Biochemist: Our target is the DUF551 domain-containing protein from Faecalibacterium, and one residue of its binding site stands out: a lysine, the only positive charge among several aspartates and a good deal of greasy surface. Here are the two chains we start from.
Target: MSEFIDREKAIANIKAAYCCGCENYNGVKCRACQIMDAMDVLEDEPAAVPDVQRWRKTAEEPPTEKDSAHGKVLVKYMDATFAQSATWDIVAGAPDTFPLWMPMPELPEEKRS
Starting binder: SRELMRYIKEKQEEYLGIMIRARNAGRFSEKVLNEAMRGLKAEALRNGFSEYEAREVTGSVAIYVLENLLKYAKSQ

Co-folded model of the target and the binder:
């Protein structure tokens, strides 16, 4: 399972750990600094959406049985205000009725302790 | 609500019957179903259901009809 972080918070934490009190810090941008270069890489990283939480256009990317949980996928009925579940093969056959779908999200684990 | 759930159940069976007959006549399609659901939404609004409730009615009926049409096609 992939975890997600807040990019802006991560950058702020890096600055607090490495740039606060740094003798070479010039207040804006340290061109010969590997920490500053690493933060630029983070700033340039495109935002990610986990594949299992990405809504897909049924007409372009119809569901298959492998995308389903026990035959079901999560769907957006064309006029819906909330998500519903439906059998993957009716969704694949009705892209105008169900313009968007996604795999069923993983349920969180129950605590055993 | 109980009233909404009863309405949905009644419309699920009503429209399944309609769409089975349309399929047997060679007239079923996604377009036909979606046109019928627009009419059902209007009916639900006239019967005093909210916009949110009417959308739930049509989605629940469309899913039910399609899933049961698939079952009936496989049994023939």
């Amino acid at each position: 399972m992939s975890e997600f972080i807040d990019r802006e918070k991560a950058i702020a934490n890096i600055k607090a750990a490495y740039c606060c009190g740094c003798e070479n810090y010039n207040g804006v941008k340290c061109r010969a600094c590997q920490i500053m270069d690493a933060m630029d890489v983070l700033e340039d990283e495109p935002a990610a959406v986990p594949d299992v939480q990405r809504w897909r256009k049924t007409a372009e990317e119809p569901p298959t049985e492998k995308d389903s949980a026990h035959g079901k996928v999560l769907v957006k009925y064309m006029d819906a205000t909330f998500a519903q579940s439906a059998t993957w093969d009716i969704v694949a056959g009705a892209p105008d009725t169900f313009p968007l779908w996604m795999p069923m999200p993983e349920l969180p684990e129950e605590k055993r302790s | 609500s109980r009233e909404l759930m009863r309405y949905i159940k009644e419309k699920q069976e009503e429209y399944l019957g309609i769409m089975i007959r349309a399929r047997n006549a060679g007239r079923f399609s996604e377009k036909v179903l979606n046109e019928a659901m627009r009419g059902l939404k209007a009916e639900a609004l006239r019967n005093g259901f909210s916009e949110y409730e009417a959308r739930e009615v049509t989605g629940s009926v469309a899913i039910y009809v399609l899933e049961n049409l698939l079952k009936y096609a496989k049994s023939q």
How does the binder meet that lysine?

Structural biologist: The lysine is the target's K72, and the binder's E67, on helix 3, forms a salt bridge with it. Helix 3 supplies most of the interface. Its I63, L66 and L70 cover the target's I90, F98 and A86, while helix 2 brings E30 to the target's A94, D96 and T97. Bear in mind that every effect on binding we discuss is computed; none has been measured.

Biochemist: Start with helix 2, then. What happens to binding of the target when the binder carries E30→I?

Structural biologist: Binding probably deteriorates. E30 hydrogen-bonds to T97 and to the backbone of D96 and T97 on the target, despite its like charge near D96. I30 keeps only slight contact with A94 and T97. A plausible reason is that isoleucine's side chain can't hydrogen-bond. The binder's K41 also loses its salt bridge with the target's D79. The starting design remains the best design so far.

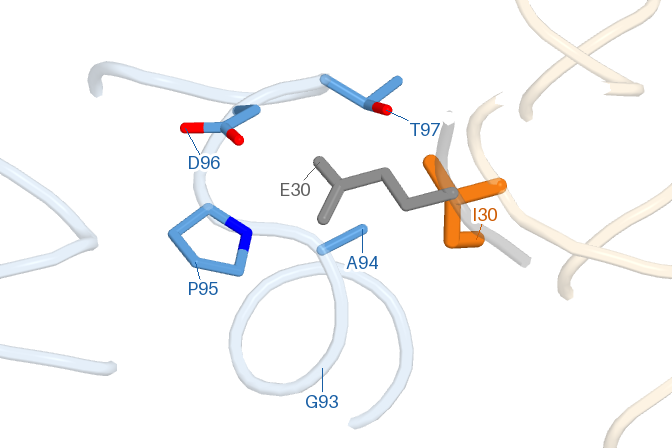
E30→I on the binder, with the old side chain in gray, the new one in orange and the target's G93, A94, P95, D96 and T97 in blue. Throughout, dashed lines are the polar contacts of just the one model drawn; the text follows the consensus of the predictions, so the two can differ.

Biochemist: True or false: relative to the best design so far, E30→S, I63→M and L66→P together would favor binding to the target.

Structural biologist: False; the prediction is that they disfavor it, and strongly. E30 holds the D96 and T97 stretch, I63 packs against the target's Q84, A86 and F98, and L66 against its I90 and F98. The mutant has no reliable predicted pose, so its new contacts can't be read. Proline tends to break a helix, so L66→P is a likely contributor, but the three mutations aren't separated. None is kept.

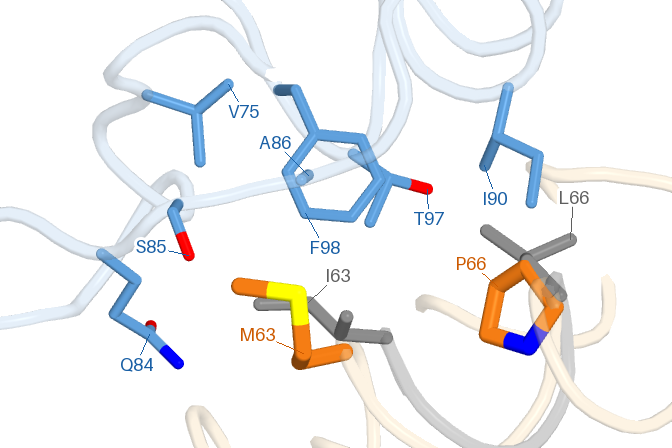
I63→M and L66→P on the binder, near the target's V75, Q84, S85, A86, I90, T97 and F98.

Biochemist: Is binding to the target diminished in the mutant with E56→W, I63→M and E67→Q, all on helix 3?

Structural biologist: Yes, by a wide margin in the predictions. In the best design so far, E56 packs on the target's F82, I63 sits over Q84, A86 and F98, and E67 pairs with K72 and hydrogen-bonds to T87. Once again the modelled complex is too uncertain to show what replaces them. Glutamine has no charge to offer K72, which may contribute, but the blame can't be divided. The mutant is dropped.

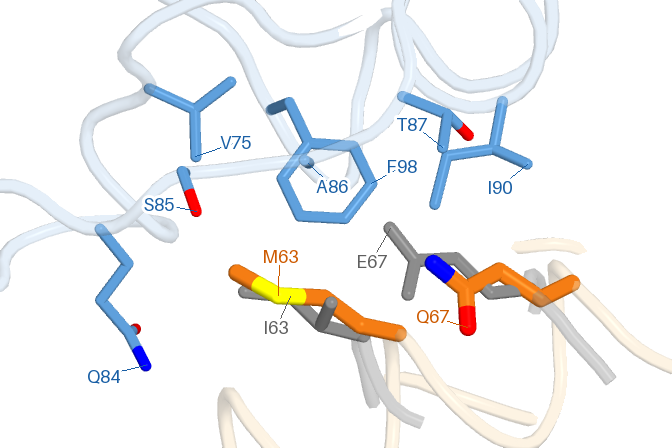
I63→M and E67→Q on the binder, near the target's V75, Q84, S85, A86, T87, I90 and F98.

Biochemist: Evaluate E56→I by itself: better binder, worse binder, or equivalent?

Structural biologist: Better binder, by prediction. Both E56 and I56 pack on the target's F82, but isoleucine is hydrophobic, which probably suits an aromatic neighbor better than a charged glutamate does. Around it, the binder's R55 now packs on F82 too, and S60 gains a hydrogen bond to the target's Q84. K41 loses its salt bridge with D79, evidently an affordable loss here. I56 is carried forward.

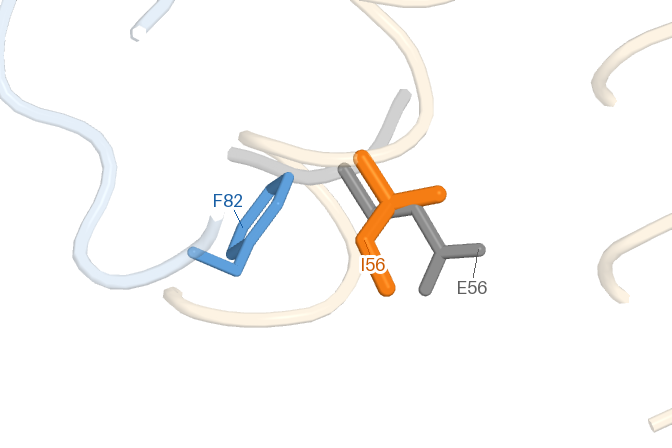
E56→I on the binder, beside the target's F82.

Biochemist: With I56 in place, determine whether binding rises after I63→T.

Structural biologist: No, it falls, and the predicted drop is large. I63 packs on the target's Q84, A86 and F98; T63 keeps only a hydrogen bond to Q84. Threonine is smaller and more polar, so it probably fills this greasy spot poorly. K41 regains its salt bridge with the target's D79, but that doesn't rescue the mutant. I63 stays.

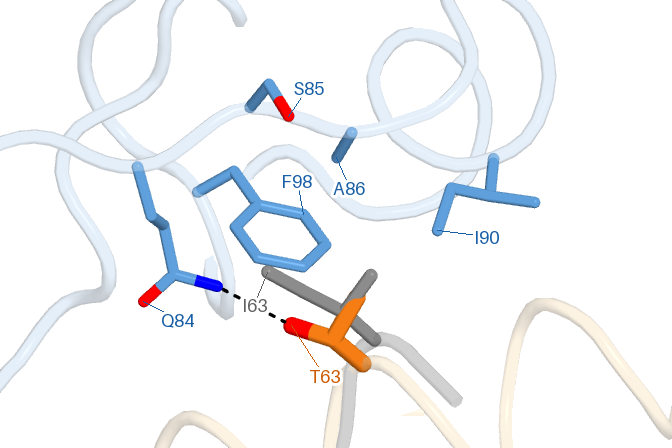
I63→T on the binder, near the target's Q84, S85, A86, I90 and F98.

Biochemist: What happens to binding when the binder carries A62→L, I63→N and E67→K?

Structural biologist: It probably deteriorates badly. The old side chains are A62 against the target's Y77, I63 over Q84, A86 and F98, and E67 in its salt bridge with K72. No trustworthy pose emerges for the mutant. One likely problem is K67, which would set a positive charge near the positive K72, though the result belongs to all three mutations. The best design so far is unchanged.

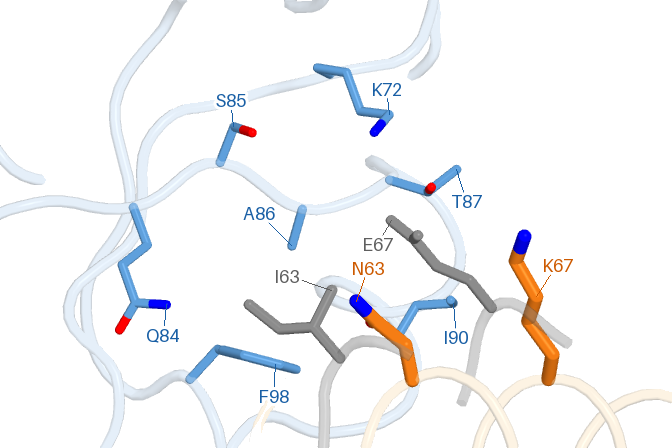
I63→N and E67→K on the binder, near the target's K72, Q84, S85, A86, T87, I90 and F98.

Biochemist: True or false: relative to the best design so far, E30→D with E67→Q would favor binding.

Structural biologist: False; binding is predicted to be much weaker. D30 keeps the charge but makes only faint contact with the target's G93, A94 and T97, without E30's hydrogen bonds. Aspartate is one carbon shorter, which may be why. Q67 still packs on T87 and I90 and bonds to the T87 backbone, but loses the salt bridge with K72. Which loss matters more is unresolved, and neither mutation is kept.

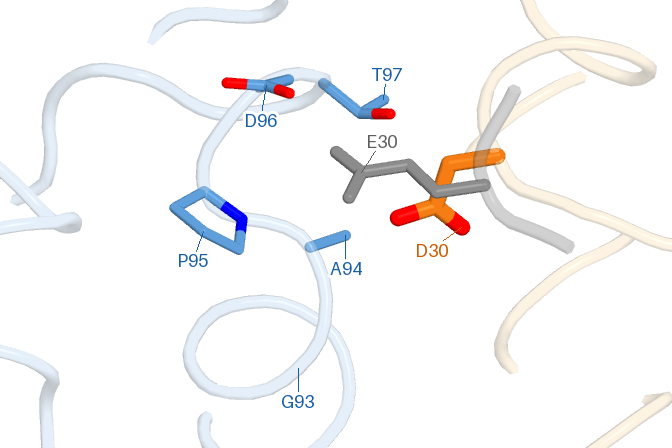
E30→D on the binder, near the target's G93, A94, P95, D96 and T97.

Biochemist: Further along helix 3, is binding diminished in the L66→E, L70→K mutant?

Structural biologist: Yes, and heavily, according to the predictions. L66 packs on the target's I90 and F98, and L70 on D89 and I90. The mutant's own pose is unreliable, so we can only reason from what is replaced: two hydrophobic side chains give way to charged ones beside I90, probably a poor match. The pair is tested only together. Both leucines stay.

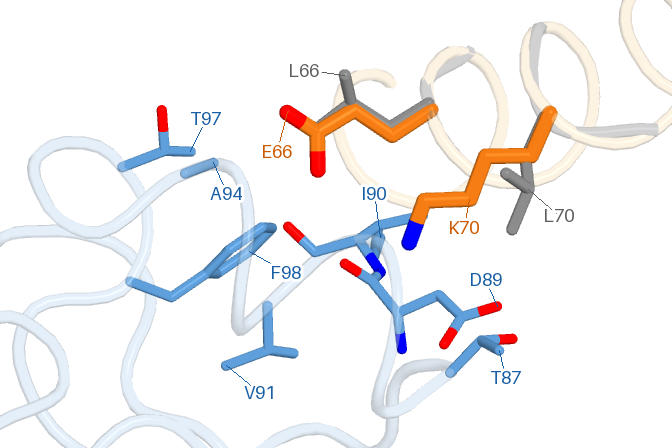
L66→E and L70→K laid onto the earlier design's pose, near the target's T87, D89, I90, V91, A94, T97 and F98.

Biochemist: Evaluate K74→I, one turn beyond L70: better binder, worse binder, or equivalent?

Structural biologist: Worse binder, in the predictions. K74 forms a salt bridge with the target's D89, while I74 has no lasting contact with the target. Isoleucine carries no charge to pair with the aspartate, the likeliest reason for the decline. L70 also stops packing on D89. K74 is retained.

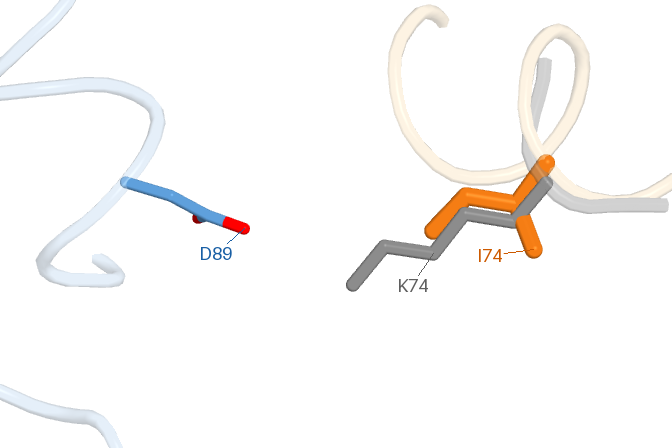
K74→I on the binder, beside the target's D89.

Biochemist: Determine whether binding rises after E30→N, L66→A and L70→I.

Structural biologist: No, it falls a long way by prediction. This mutant alters E30 at the target's A94, D96 and T97, plus both leucines that cover I90. The model gives no dependable pose, so the new contacts are unknown. Alanine is much smaller than leucine and probably leaves I90 and F98 less covered, but the shares of the three mutations can't be told apart. The best design so far stands.

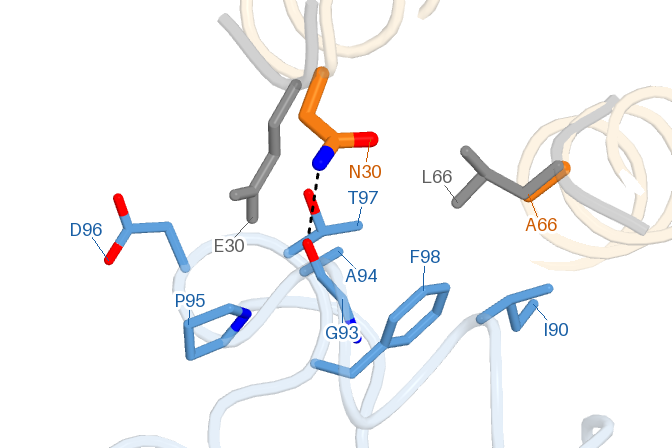
E30→N and L66→A on the binder, near the target's I90, G93, A94, P95, D96, T97 and F98.

Biochemist: What happens to binding when the binder carries E35→D, G59→S and S60→N?

Structural biologist: Binding probably improves. G59 has only marginal contact with the target's Y77 and Q84; S59 packs on Y77 and hydrogen-bonds to Q84. S60 made such a bond before, whereas N60 merely grazes Q84, so the bond in effect moves one residue along helix 3. Position 35, on helix 2, has no steady target contact either way. Serine's added side chain may help, but the gain belongs to the trio. All three are carried forward.

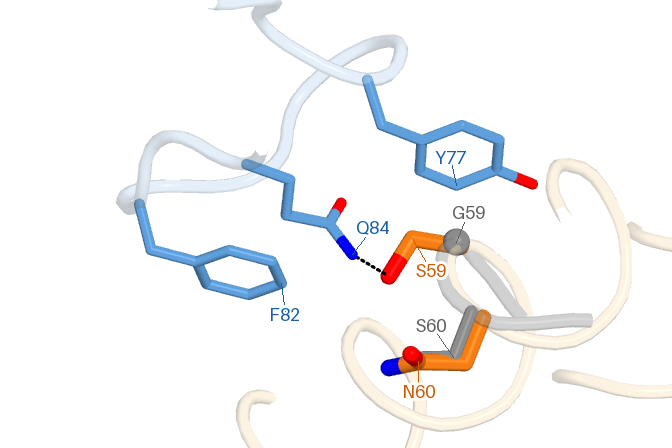
G59→S and S60→N on the binder, near the target's Y77, F82 and Q84.

Biochemist: True or false: relative to this new best design so far, S59→V with L70→A would favor binding.

Structural biologist: False; the pair is predicted to disfavor it strongly. V59 packs on the target's Y77, F82 and Q84 but gives up the hydrogen bond to Q84. A70 loses steady contact with D89 and I90, probably because alanine is too small, and K74's salt bridge with D89 goes as well. The contacts point towards position 70 without proving it. S59 and L70 remain.

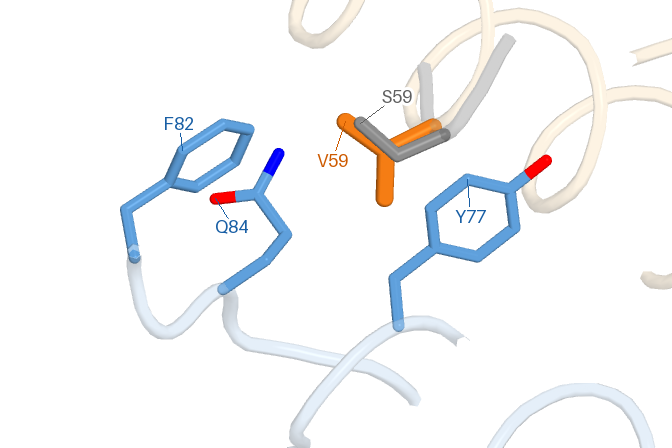
S59→V on the binder, near the target's Y77, F82 and Q84.

Biochemist: Is binding diminished in the A36→S, R55→Q mutant?

Structural biologist: No; the prediction is that it is enhanced. R55 packs on the target's D79 and F82 and has a salt bridge with D79. Q55 gives that up, packs on A80 and F82, and hydrogen-bonds to T81, both side chain and backbone. Glutamine can hydrogen-bond without a charge, which may suit T81. Position 36 doesn't steadily touch the target before or after, yet its effect isn't isolated. Both mutations are kept.

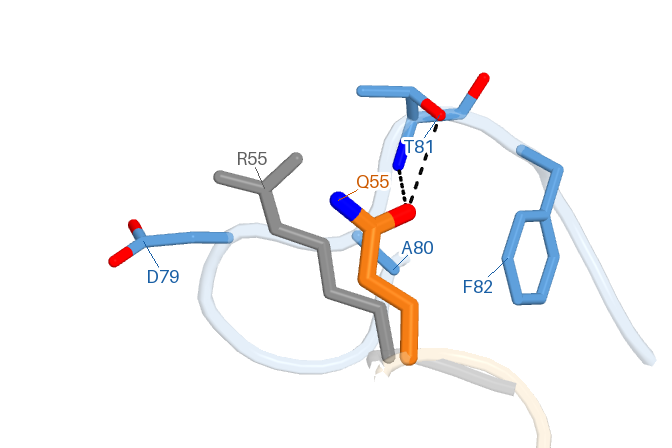
R55→Q on the binder, near the target's D79, A80, T81 and F82.

Biochemist: Evaluate Y7→F on helix 1: better binder, worse binder, or equivalent?

Structural biologist: Equivalent, as far as the predictions can tell. Neither Y7 nor F7 has a steady contact with the target, so losing the tyrosine's hydroxyl removes nothing from the interface. Y7 stays.

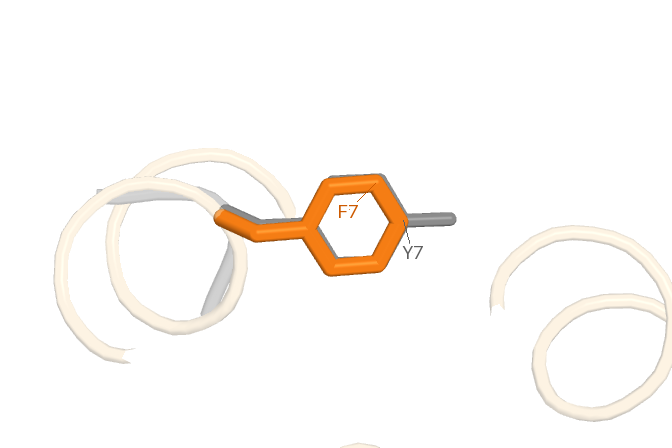
Y7→F on the binder, with no target residue close enough to be drawn.

Biochemist: Determine whether binding rises after E30→K and T58→V.

Structural biologist: No, it falls sharply in the model. K30 packs on the target's A94 and hydrogen-bonds to the G93 backbone, but loses E30's bonds to D96 and T97. So removing the like charge near D96 doesn't pay off in this pair. V58 packs on the target's Y77 just as T58 does, while N34 stops packing on M78. The contacts implicate K30 more than V58, though only the pair is tested. Neither is adopted.

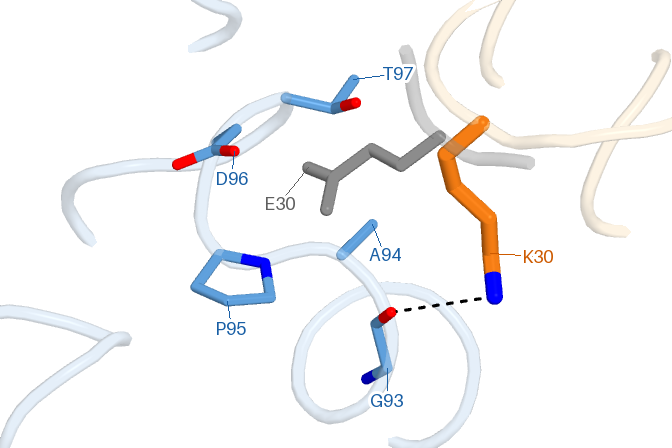
E30→K on the binder, near the target's G93, A94, P95, D96 and T97.

Biochemist: What happens to binding when the binder carries S59→R and I63→S?

Structural biologist: It probably deteriorates greatly. R59 actually reaches more of the target than S59: it packs on Y77, Q84 and F98 and hydrogen-bonds to Q84 and the S85 backbone. S63, however, only skims A86, I90 and F98, where I63 packed firmly. Q55 also loses its bonds to T81. Serine is small and polar, a probable handicap here, but the two mutations aren't separated. The best design so far holds.

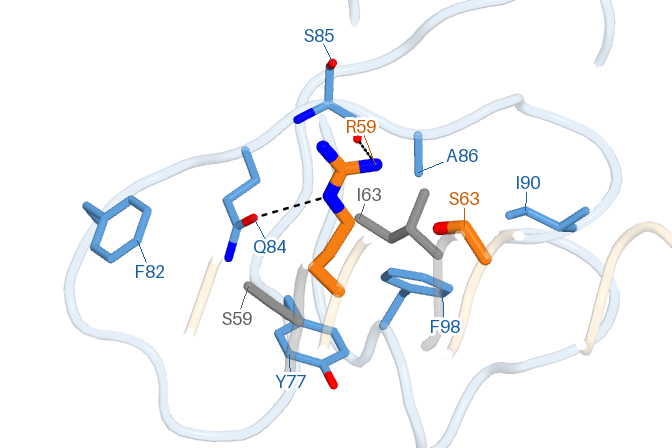
S59→R and I63→S on the binder, near the target's Y77, F82, Q84, S85, A86, I90 and F98.

Biochemist: True or false: relative to the best design so far, Q12→M on helix 1 would favor binding.

Structural biologist: False; binding is predicted to be essentially unaffected. Neither Q12 nor M12 has a steady contact with the target, so a more hydrophobic side chain there has nothing to work on. Q12 is kept.

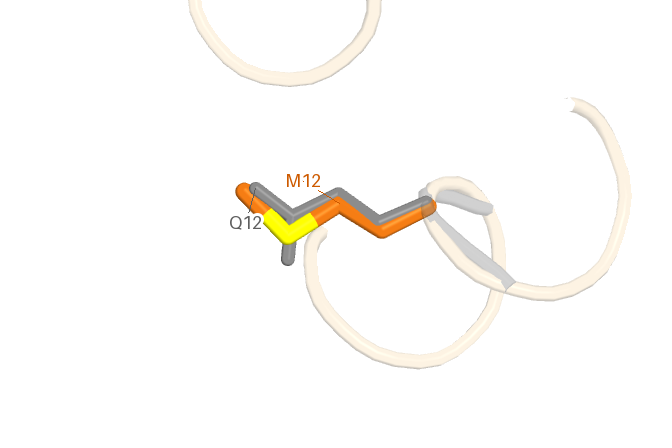
Q12→M on the binder, with no target residue close enough to be drawn.

Biochemist: Is binding diminished in the mutant that joins E30→K with L66→Y?

Structural biologist: Yes, severely, by prediction. K30 packs on the target's G93 and A94 and bonds to the G93 backbone, again without E30's links to D96 and T97. Y66 still packs on I90 and F98 and adds A94 and T97. More contact at 66 doesn't offset whatever is lost, and the contacts don't settle how much each mutation costs. Both are rejected.

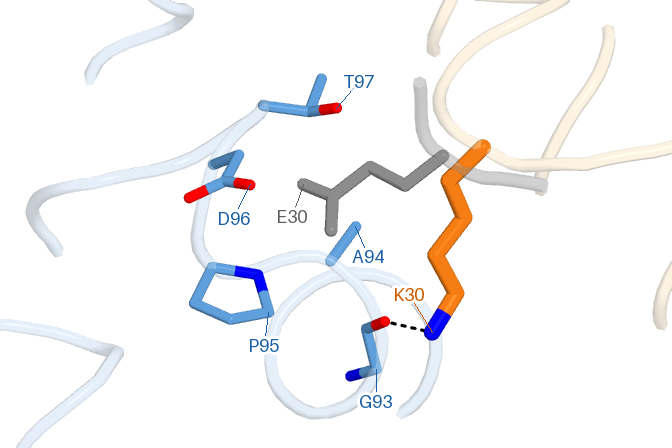
E30→K on the binder, near the target's G93, A94, P95, D96 and T97.

Biochemist: So where does that leave us?

Structural biologist: The best design overall is the one that gained A36→S and R55→Q, on top of E56→I, E35→D, G59→S and S60→N. It is predicted to bind far better than the start.
Final binder: SRELMRYIKEKQEEYLGIMIRARNAGRFSEKVLNDSMRGLKAEALRNGFSEYEAQIVTSNVAIYVLENLLKYAKSQ

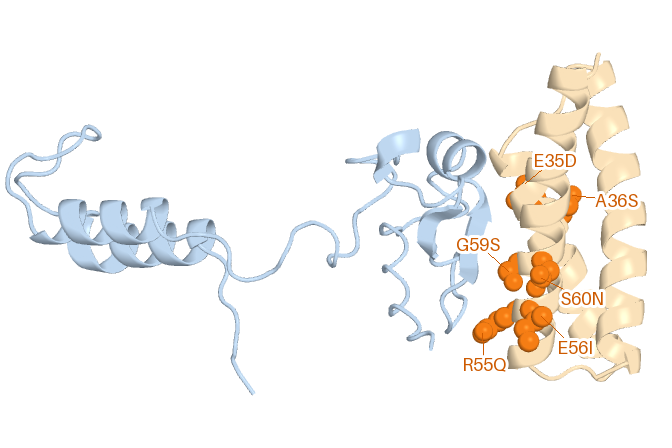
The whole final complex, with the target in pale blue, the binder in pale orange and the side chains that differ from the start as orange spheres.

Biochemist: What does this target want from a binder?

Structural biologist: The predictions favor a hydrophobic stripe along helix 3. Position 63 wants isoleucine against the target's Q84, A86 and F98: threonine alone is costly, and every combination replacing I63 fares badly. Leucines at 66 and 70 look right for I90, with F98 beside 66 and D89 beside 70, though they are only ever changed alongside other residues. At 56, isoleucine beats glutamate against F82.

Biochemist: And the polar positions?

Structural biologist: Keep glutamate at 30 for its hydrogen bonds to D96 and T97. Isoleucine alone is worse, and mutants with serine, aspartate, asparagine or lysine there all do poorly in company. Keep K74 for D89, and E67 for K72 and T87, the latter with less certainty because it never changes alone. Glutamine at 55 and serine at 59 appear in improved designs, reaching T81 and Q84, but their separate effects are unknown.

Biochemist: And what should a designer avoid?

Structural biologist: Small or polar side chains at 63, charge at 66 and 70, and proline within helix 3. Don't count contacts alone, either: R59 and Y66 both touch more of the target, yet sit in mutants predicted to be much weaker. And don't expect much from positions 7 and 12, which face no part of the target.